Changes to a minibinder against a Nudix hydrolase domain protein

The target was a Nudix hydrolase domain-containing protein from Ascomycota.

Target sequence: MASGSSSNRTMESRTGRSKQRYNSKGERLVAGVVPLTEDRLYVLLIQSTRRKGWVLPKGGWESDEECTEAAEREAWEEAGIVIRIDYDLGEVLDSRPPKKLSKDAPKALYHFYEAIVLSEEANWPEKHKRERQWFTYTQAKEALVDRPELLQALELCTMHRT

Starting binder sequence: SVEVFSRRLPEHLRVLREVMRERLARAGGEESPEEVFEVLKKQLEGQVRLAKRRLRKEAGGDEAQAAADAAVLEALKEELAEKLRRVAQ

Co-folded model of the target and the binder:
Amino acid sequence: MASGSSSNRTMESRTGRSKQRYNSKGERLVAGVVPLTEDRLYVLLIQSTRRKGWVLPKGGWESDEECTEAAEREAWEEAGIVIRIDYDLGEVLDSRPPKKLSKDAPKALYHFYEAIVLSEEANWPEKHKRERQWFTYTQAKEALVDRPELLQALELCTMHRT
Amino acid sequence: SVEVFSRRLPEHLRVLREVMRERLARAGGEESPEEVFEVLKKQLEGQVRLAKRRLRKEAGGDEAQAAADAAVLEALKEELAEKLRRVAQ
Repeated sequence: MASGSSSNRTMESRTGRSKQRYNSKGERLVAGVVPLTEDRLYVLLIQSTRRKGWVLPKGGWESDEECTEAAEREAWEEAGIVIRIDYDLGEVLDSRPPKKLSKDAPKALYHFYEAIVLSEEANWPEKHKRERQWFTYTQAKEALVDRPELLQALELCTMHRT
Repeated sequence: SVEVFSRRLPEHLRVLREVMRERLARAGGEESPEEVFEVLKKQLEGQVRLAKRRLRKEAGGDEAQAAADAAVLEALKEELAEKLRRVAQ
């Protein structure tokens, strides 16, 4: 996998071809990754497309893939990285009040993995609309302060807390 | 190999124990020790499932090797889950 870092990756983001997965409670299943440097000192964040700020790479888990494959695909599509998943961080609940804004949208159940970034490619599907940046743990906590579900994933990973 | 995962699981447990201590020490006290333990136990169980899946692929259809690998990981999982529970108490 790492030996041909860009040779097996599509440059197109997936759209509309596979069905989004939901669980029996109707929650949308989302796969995501906490992508670290090999020394575990830095985590990679990407710009949010919906609002200003930084987020972890994540997206819908679709019918034709395993959850880890969805996480790897989203890391490639959104962040241009090839990863090795090392740890399952489990399901992470949105701790914001459920009645805050939306009553129509299904809740999302996030499943996060910790991964080591094997390579960063210069061109990737969403380069034109997303920047990527490395953060220390402390910087990432500040960047994610308004996203408690993402902060939970960060707090469970093994990166050094510098 | 199973040796790689056998080293990684205890290392991950060390992080989980620190996470548990941090959550239980938070002001507000909204999570009980039992709630935090169950969340972190599920994370450990997920690690074992991930490891088993990968080792089965490495075994390439060798059922005896896959079963031996799985047994090692299950025994380690039980040991580490007990250590994690003791922190919650």

All structures and effects on binding were computed rather than measured, and rest on how a structure prediction model judged the interface.

The first variant made Q43I in the binder's second helix, where the glutamine had rested against target L89 and L156. In the model, Q43I rendered the binder stickier toward the target than the starting design, and the variant became the working design. The binder shifted, bringing I43 against target Y87 and T158. Binder H12 and E22 gained hydrogen bonds to target Y87 and H160, respectively, and binder V19 reached target T158. Losses included the salt bridge from binder R26 to target E155. A nonpolar side chain probably suited this largely hydrophobic patch better than an amide.

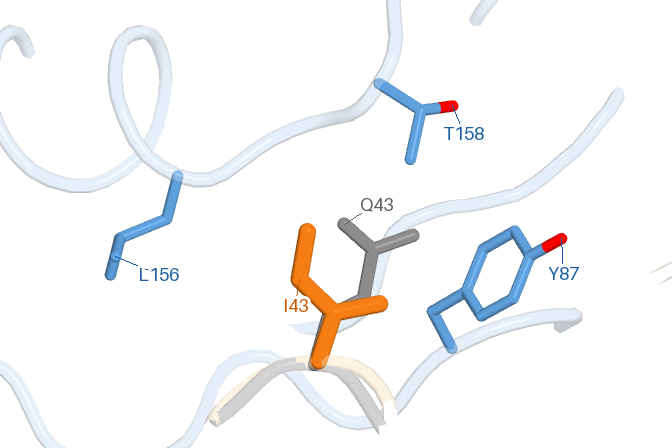
Q43I beside target Y87, L156 and T158, with the old binder laid onto the new pose, the old side chain gray, the new one orange and target residues blue. The close-ups each come from a single predicted structure, whose polar contacts are dashed; the text goes by what most predictions agree on, which may be fewer bonds.

R17I replaced a first-helix arginine that had no lasting contact with the target. The model reported greatly impaired binding, and the change was dropped. I17 made no lasting contact either, but the binder moved, losing the hydrogen bond from its H12 to target Y87 and the packing of its V19 against target T158. The effect was presumably indirect, perhaps because a beta-branched residue favors a helix less than arginine does.

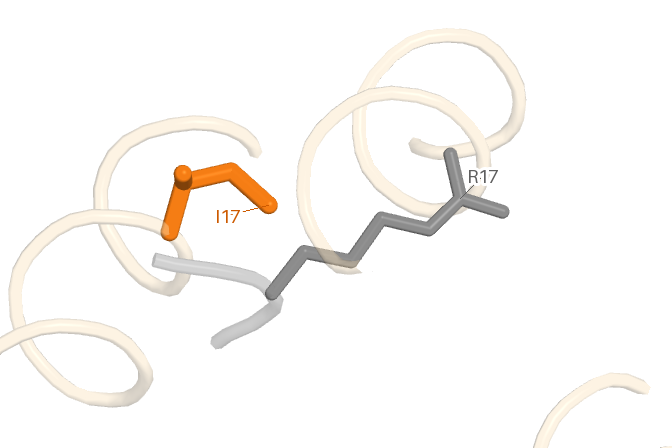
R17I, with the old binder laid onto the new pose and no target residue near enough to draw.

R26E/R54Q changed a loop arginine that hydrogen-bonded to the backbone of target R161 and a second-helix arginine that grazed target I85. With this pair on the binder, predicted binding was about level with the working design, which stayed as it was. E26 only brushed target R161, and Q54 had no regular partner. Either the old contacts were worth little or the changes offset each other.

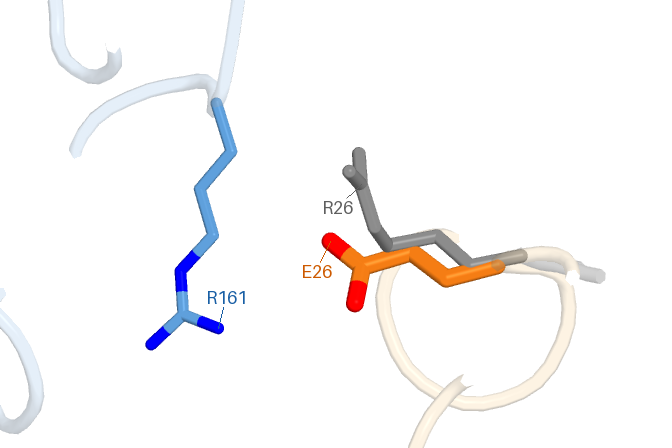
R26E beside target R161.

In E22L/Q47F, the first-helix glutamate had both packed against and hydrogen-bonded to target H160, while the second-helix glutamine had lain against target Y87. Where these changes were made, predicted affinity fell steeply, and neither was kept. L22 still touched target H160 and F47 still touched target Y87, but leucine could not supply the hydrogen bond, and binder R23 lost its bond to the backbone of target E155. Losing these polar links may have been the cost, although the bulkier F47 could also have contributed.

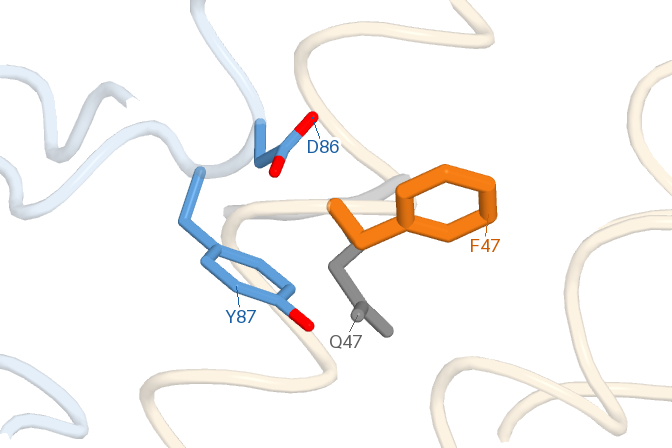
Q47F beside target D86 and Y87.

H12F/R53S replaced a first-helix histidine that leaned on and hydrogen-bonded to target Y87, along with a second-helix arginine that skimmed target E66, D88 and Y113. The binder's predicted hold on the target was tighter, and both changes joined Q43I in the working design. F12 lay against target Y87 with no hydrogen bond, and S53 had no persistent contact. Binder R49 gained packing and a backbone hydrogen bond at target D88, binder L50 met target D86, and binder R8 no longer sat near the like-charged target R84. A nonpolar ring may be the better partner for the target's tyrosine, but the gain could not be assigned to either change alone.

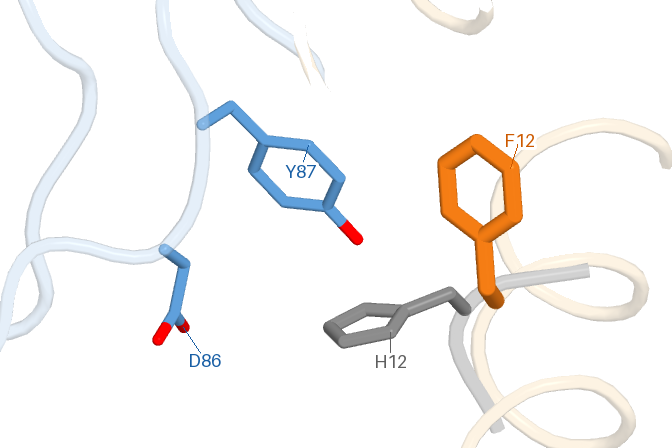
H12F beside target D86 and Y87.

V15T/E18S altered the first helix, where the valine had touched target R40 and T158 and the glutamate had formed a salt bridge with target R40. The pair left the modelled binder less sticky toward the target and was set aside. T15 retained only target T158, while S18 made glancing contact with target R40 and H160. A short, neutral serine cannot replace a salt bridge, and threonine is more polar than valine, so either change could have weakened the grip around target R40.

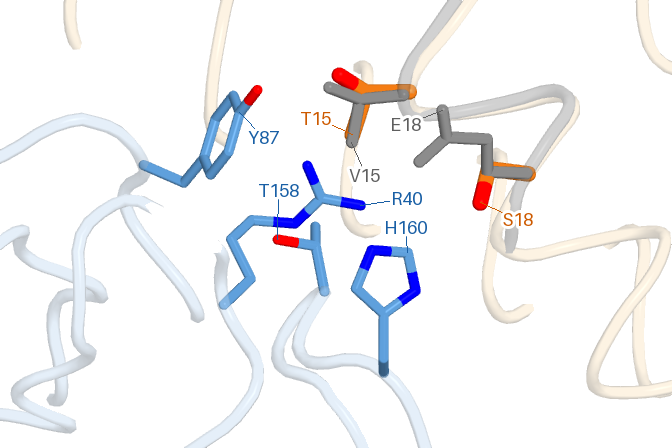
V15T/E18S beside target R40, Y87, T158 and H160.

F12Y added a hydroxyl to the binder ring that rested on target Y87. The prediction was impaired binding, so phenylalanine stayed. Y12 scarcely reached target Y87, suggesting that the hydroxyl's bulk or its need for a polar partner kept the ring from settling in the same place.

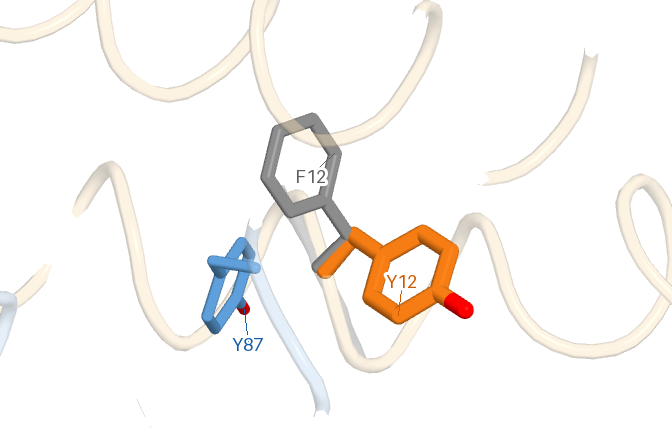
F12Y beside target Y87.

Q65A shortened a third-helix residue that had no regular contact with the target. Computed binding was essentially flat against the working design, and the change was not carried forward. A65 also stayed out of the interface, which probably explains why it mattered so little.

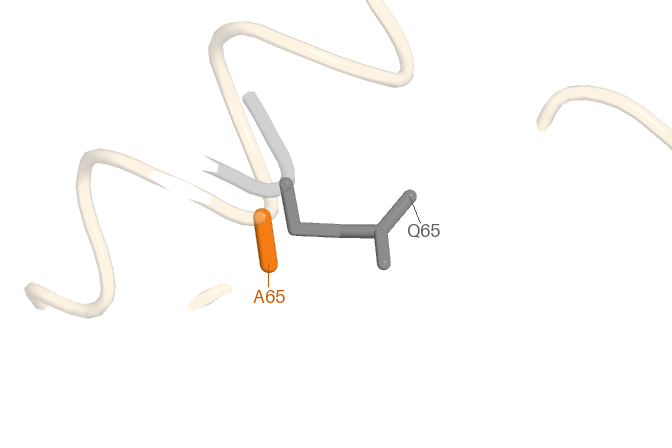
Q65A, with no target residue near enough to draw.

L40Q put an amide in place of a second-helix leucine that had no lasting target contact. With this change, predicted affinity dropped sharply, and leucine was retained. The model could not place the variant on the target with confidence, so no new contacts could be read. The leucine may help hold the binder's helices together, a role that polar glutamine would fill poorly.

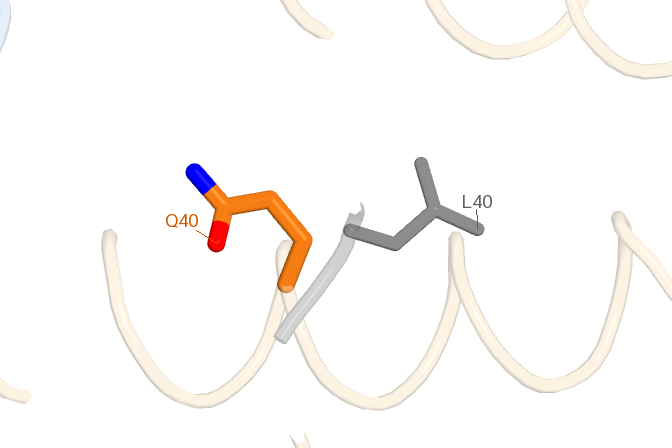
L40Q, with the variant laid onto the earlier design's pose and no target residue near enough to draw.

F5Y changed a ring early in the first helix that did not consistently touch the target. The modelled hold was looser, and the change was discarded. Y5 found no target partner either, while binder V15 lost its contact with target T158. The hydroxyl may have disturbed how the helix sat, though the contacts offered no direct explanation.

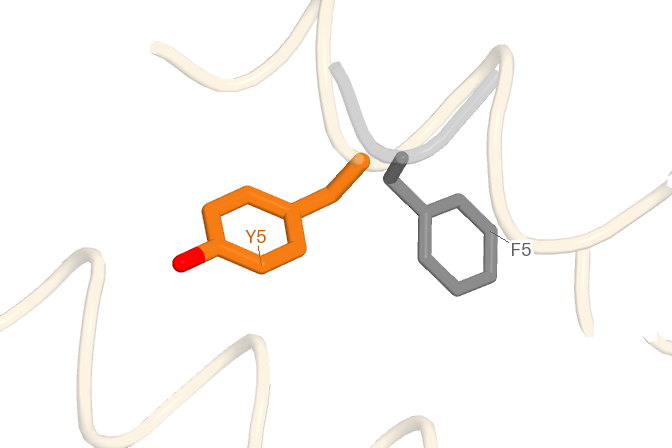
F5Y, with no target residue close enough to show.

I43L exchanged the second-helix isoleucine, which by then packed only against target T158, for its isomer. The change made the binder stickier in the prediction, and it entered the working design alongside H12F/R53S. L43 kept the contact with target T158. Binder L50 traded target I85 and D86 for D88, and binder R49 lost its hydrogen bond to the backbone of target D88. These contacts did not clearly explain the gain. Leucine may have preserved the nonpolar character of the position while fitting the helix more comfortably.

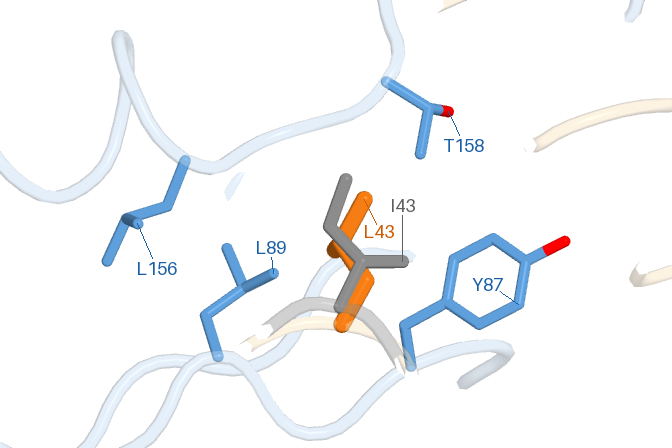
I43L beside target Y87, L89, L156 and T158.

F12Y/A51E altered the ring lying against target Y87 and a second-helix alanine with no regular target contact. The model returned severely impaired binding, and neither change was adopted. In a shifted pose, Y12 did pack against target Y87, while E51 had no steady partner. Binder L43 gained target L89 and L156, but the binder's first helix lost the E18 salt bridge to target R40, V19 packing with target T158 and E22 packing with target H160. The loss was larger than F12Y had caused earlier, which suggested a role for the new charge, alone or with the tyrosine.

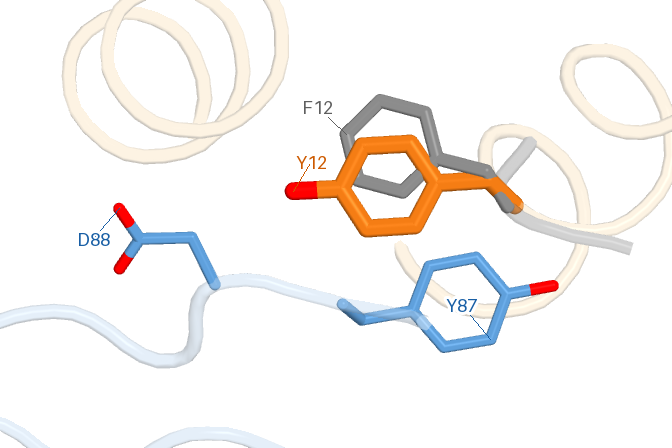
F12Y beside target Y87 and D88, with the old binder laid onto the new pose.

F12Y was then made alone in the working design carrying L43, where F12 still rested on target Y87. Predicted binding was down against that design, which was retained. Y12 again only grazed target Y87, and binder R49 stopped packing against target D88. New contacts from binder L50 and R54 to target I85 apparently did not make up for the poorer fit between the rings.

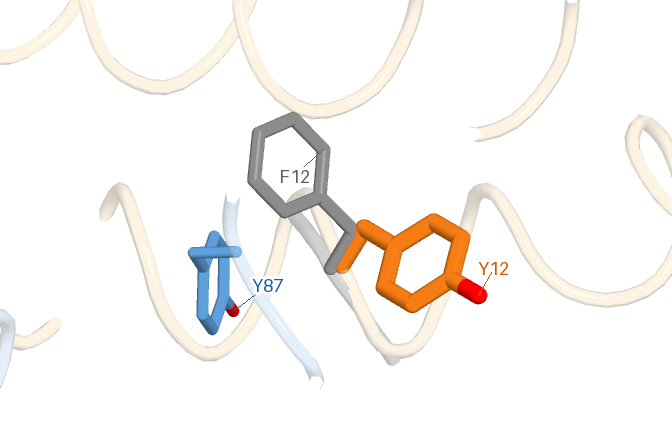
F12Y next to target Y87.

R23W replaced a first-helix arginine that hydrogen-bonded to the backbone of target E155 and C157 and lay against target R161 despite their like charges. Where tryptophan stood in its place, computed affinity fell a long way, and the arginine was kept. W23 had no lasting target contact, and the binder shifted, separating its F12 from target Y87 and its V15 from target T158. Arginine's long reach and ability to donate hydrogen bonds to backbone carbonyls probably anchored this helix in a way the rigid indole could not.

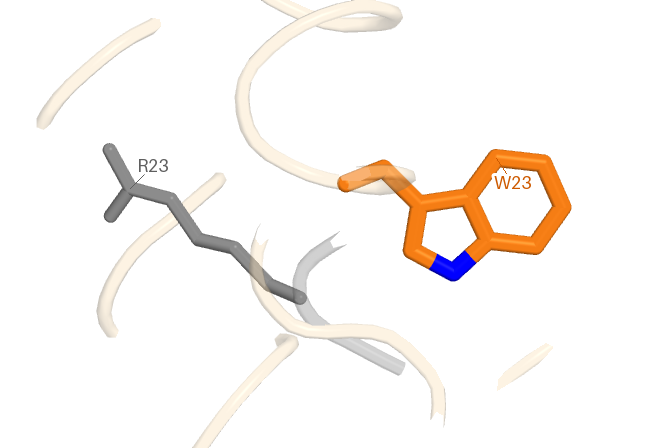
R23W, with the old binder laid onto the new pose and no target residue near enough to draw.

F12Y/E78K combined the change to the ring on target Y87 with a charge reversal at a third-helix position outside the interface. The expected effect was a looser hold, and the working design stood. Y12 made only faint contact with target Y87, and K78 did not engage the target. Binder R8 came near the like-charged target R84, and binder R49 lost its packing with target D88. The result resembled F12Y alone, so the tyrosine was probably enough to account for it.

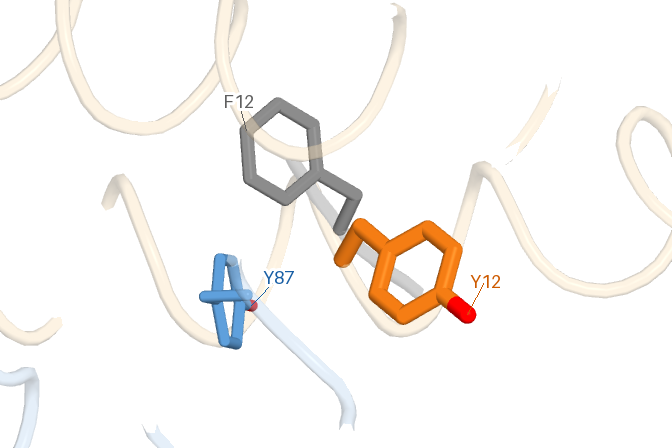
F12Y with target Y87.

S6A/F12Y changed a first-helix serine with no consistent target contact, together with the phenylalanine against target Y87. The pair rendered the binder less sticky in the model and was not kept. A6 remained off the interface, and Y12 just brushed target Y87. Binder L50 gained target I85, while binder R49 again lost its packing with target D88. Weaker ring packing was once more the likely cause, with no sign that alanine compensated.

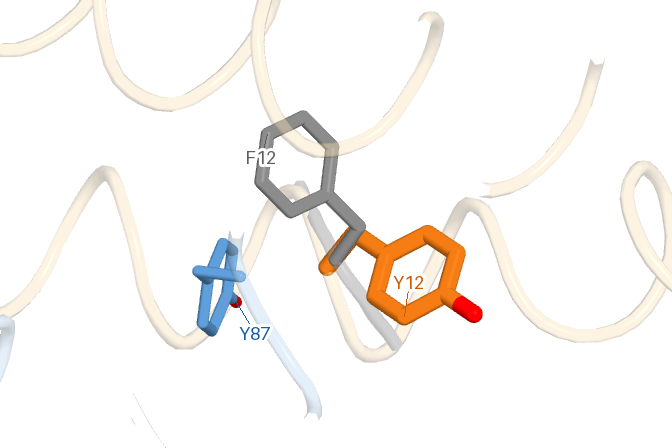
F12Y alongside target Y87.

The best design overall carried H12F/Q43L/R53S relative to the start. It was predicted to bind far better than the starting design, and its interface was modelled with confidence.

Final binder sequence: SVEVFSRRLPEFLRVLREVMRERLARAGGEESPEEVFEVLKKLLEGQVRLAKSRLRKEAGGDEAQAAADAAVLEALKEELAEKLRRVAQ

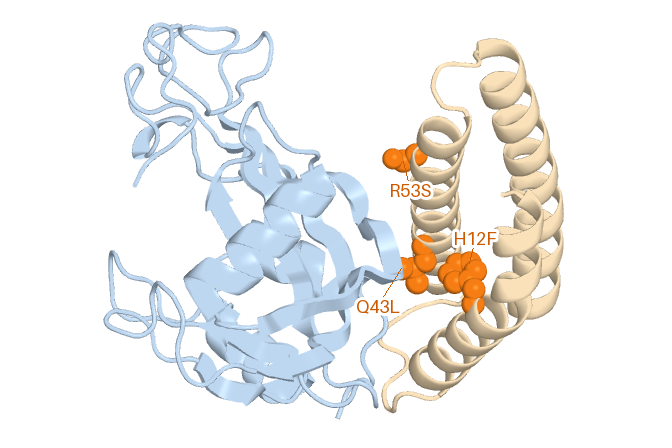
The whole final complex, with the target pale blue, the binder pale orange and the side chains that differ from the start shown as orange spheres.

The predictions favored a binder that covered target Y87 and T158 with mostly nonpolar side chains from its first two helices. Binder F12, Q47 and L50 gathered around target Y87, and binder V15, V19 and L43 around target T158. At binder position 43, isoleucine improved on glutamine and leucine improved on isoleucine. At position 12, phenylalanine consistently did better than tyrosine, although its advantage over histidine was seen only together with R53S.

Around that center, the predictions favored keeping long, charged side chains. Binder R23 bonded to the backbone of target E155 and C157, binder E18 paired with target R40, and binder E22 bonded to target H160, though the evidence for both glutamates came from paired changes. Salt bridges from binder E31 to target R161 and from binder R49 to target D88 were present but never tested directly. R26E/R54Q and Q65A were tolerated. The models argued against tyrosine at binder positions 5 and 12, tryptophan at 23, and the pairs V15T/E18S, E22L/Q47F and F12Y/A51E. They also favored keeping binder R17 and L40, where changes cost a great deal of predicted binding even though neither residue steadily touched the target.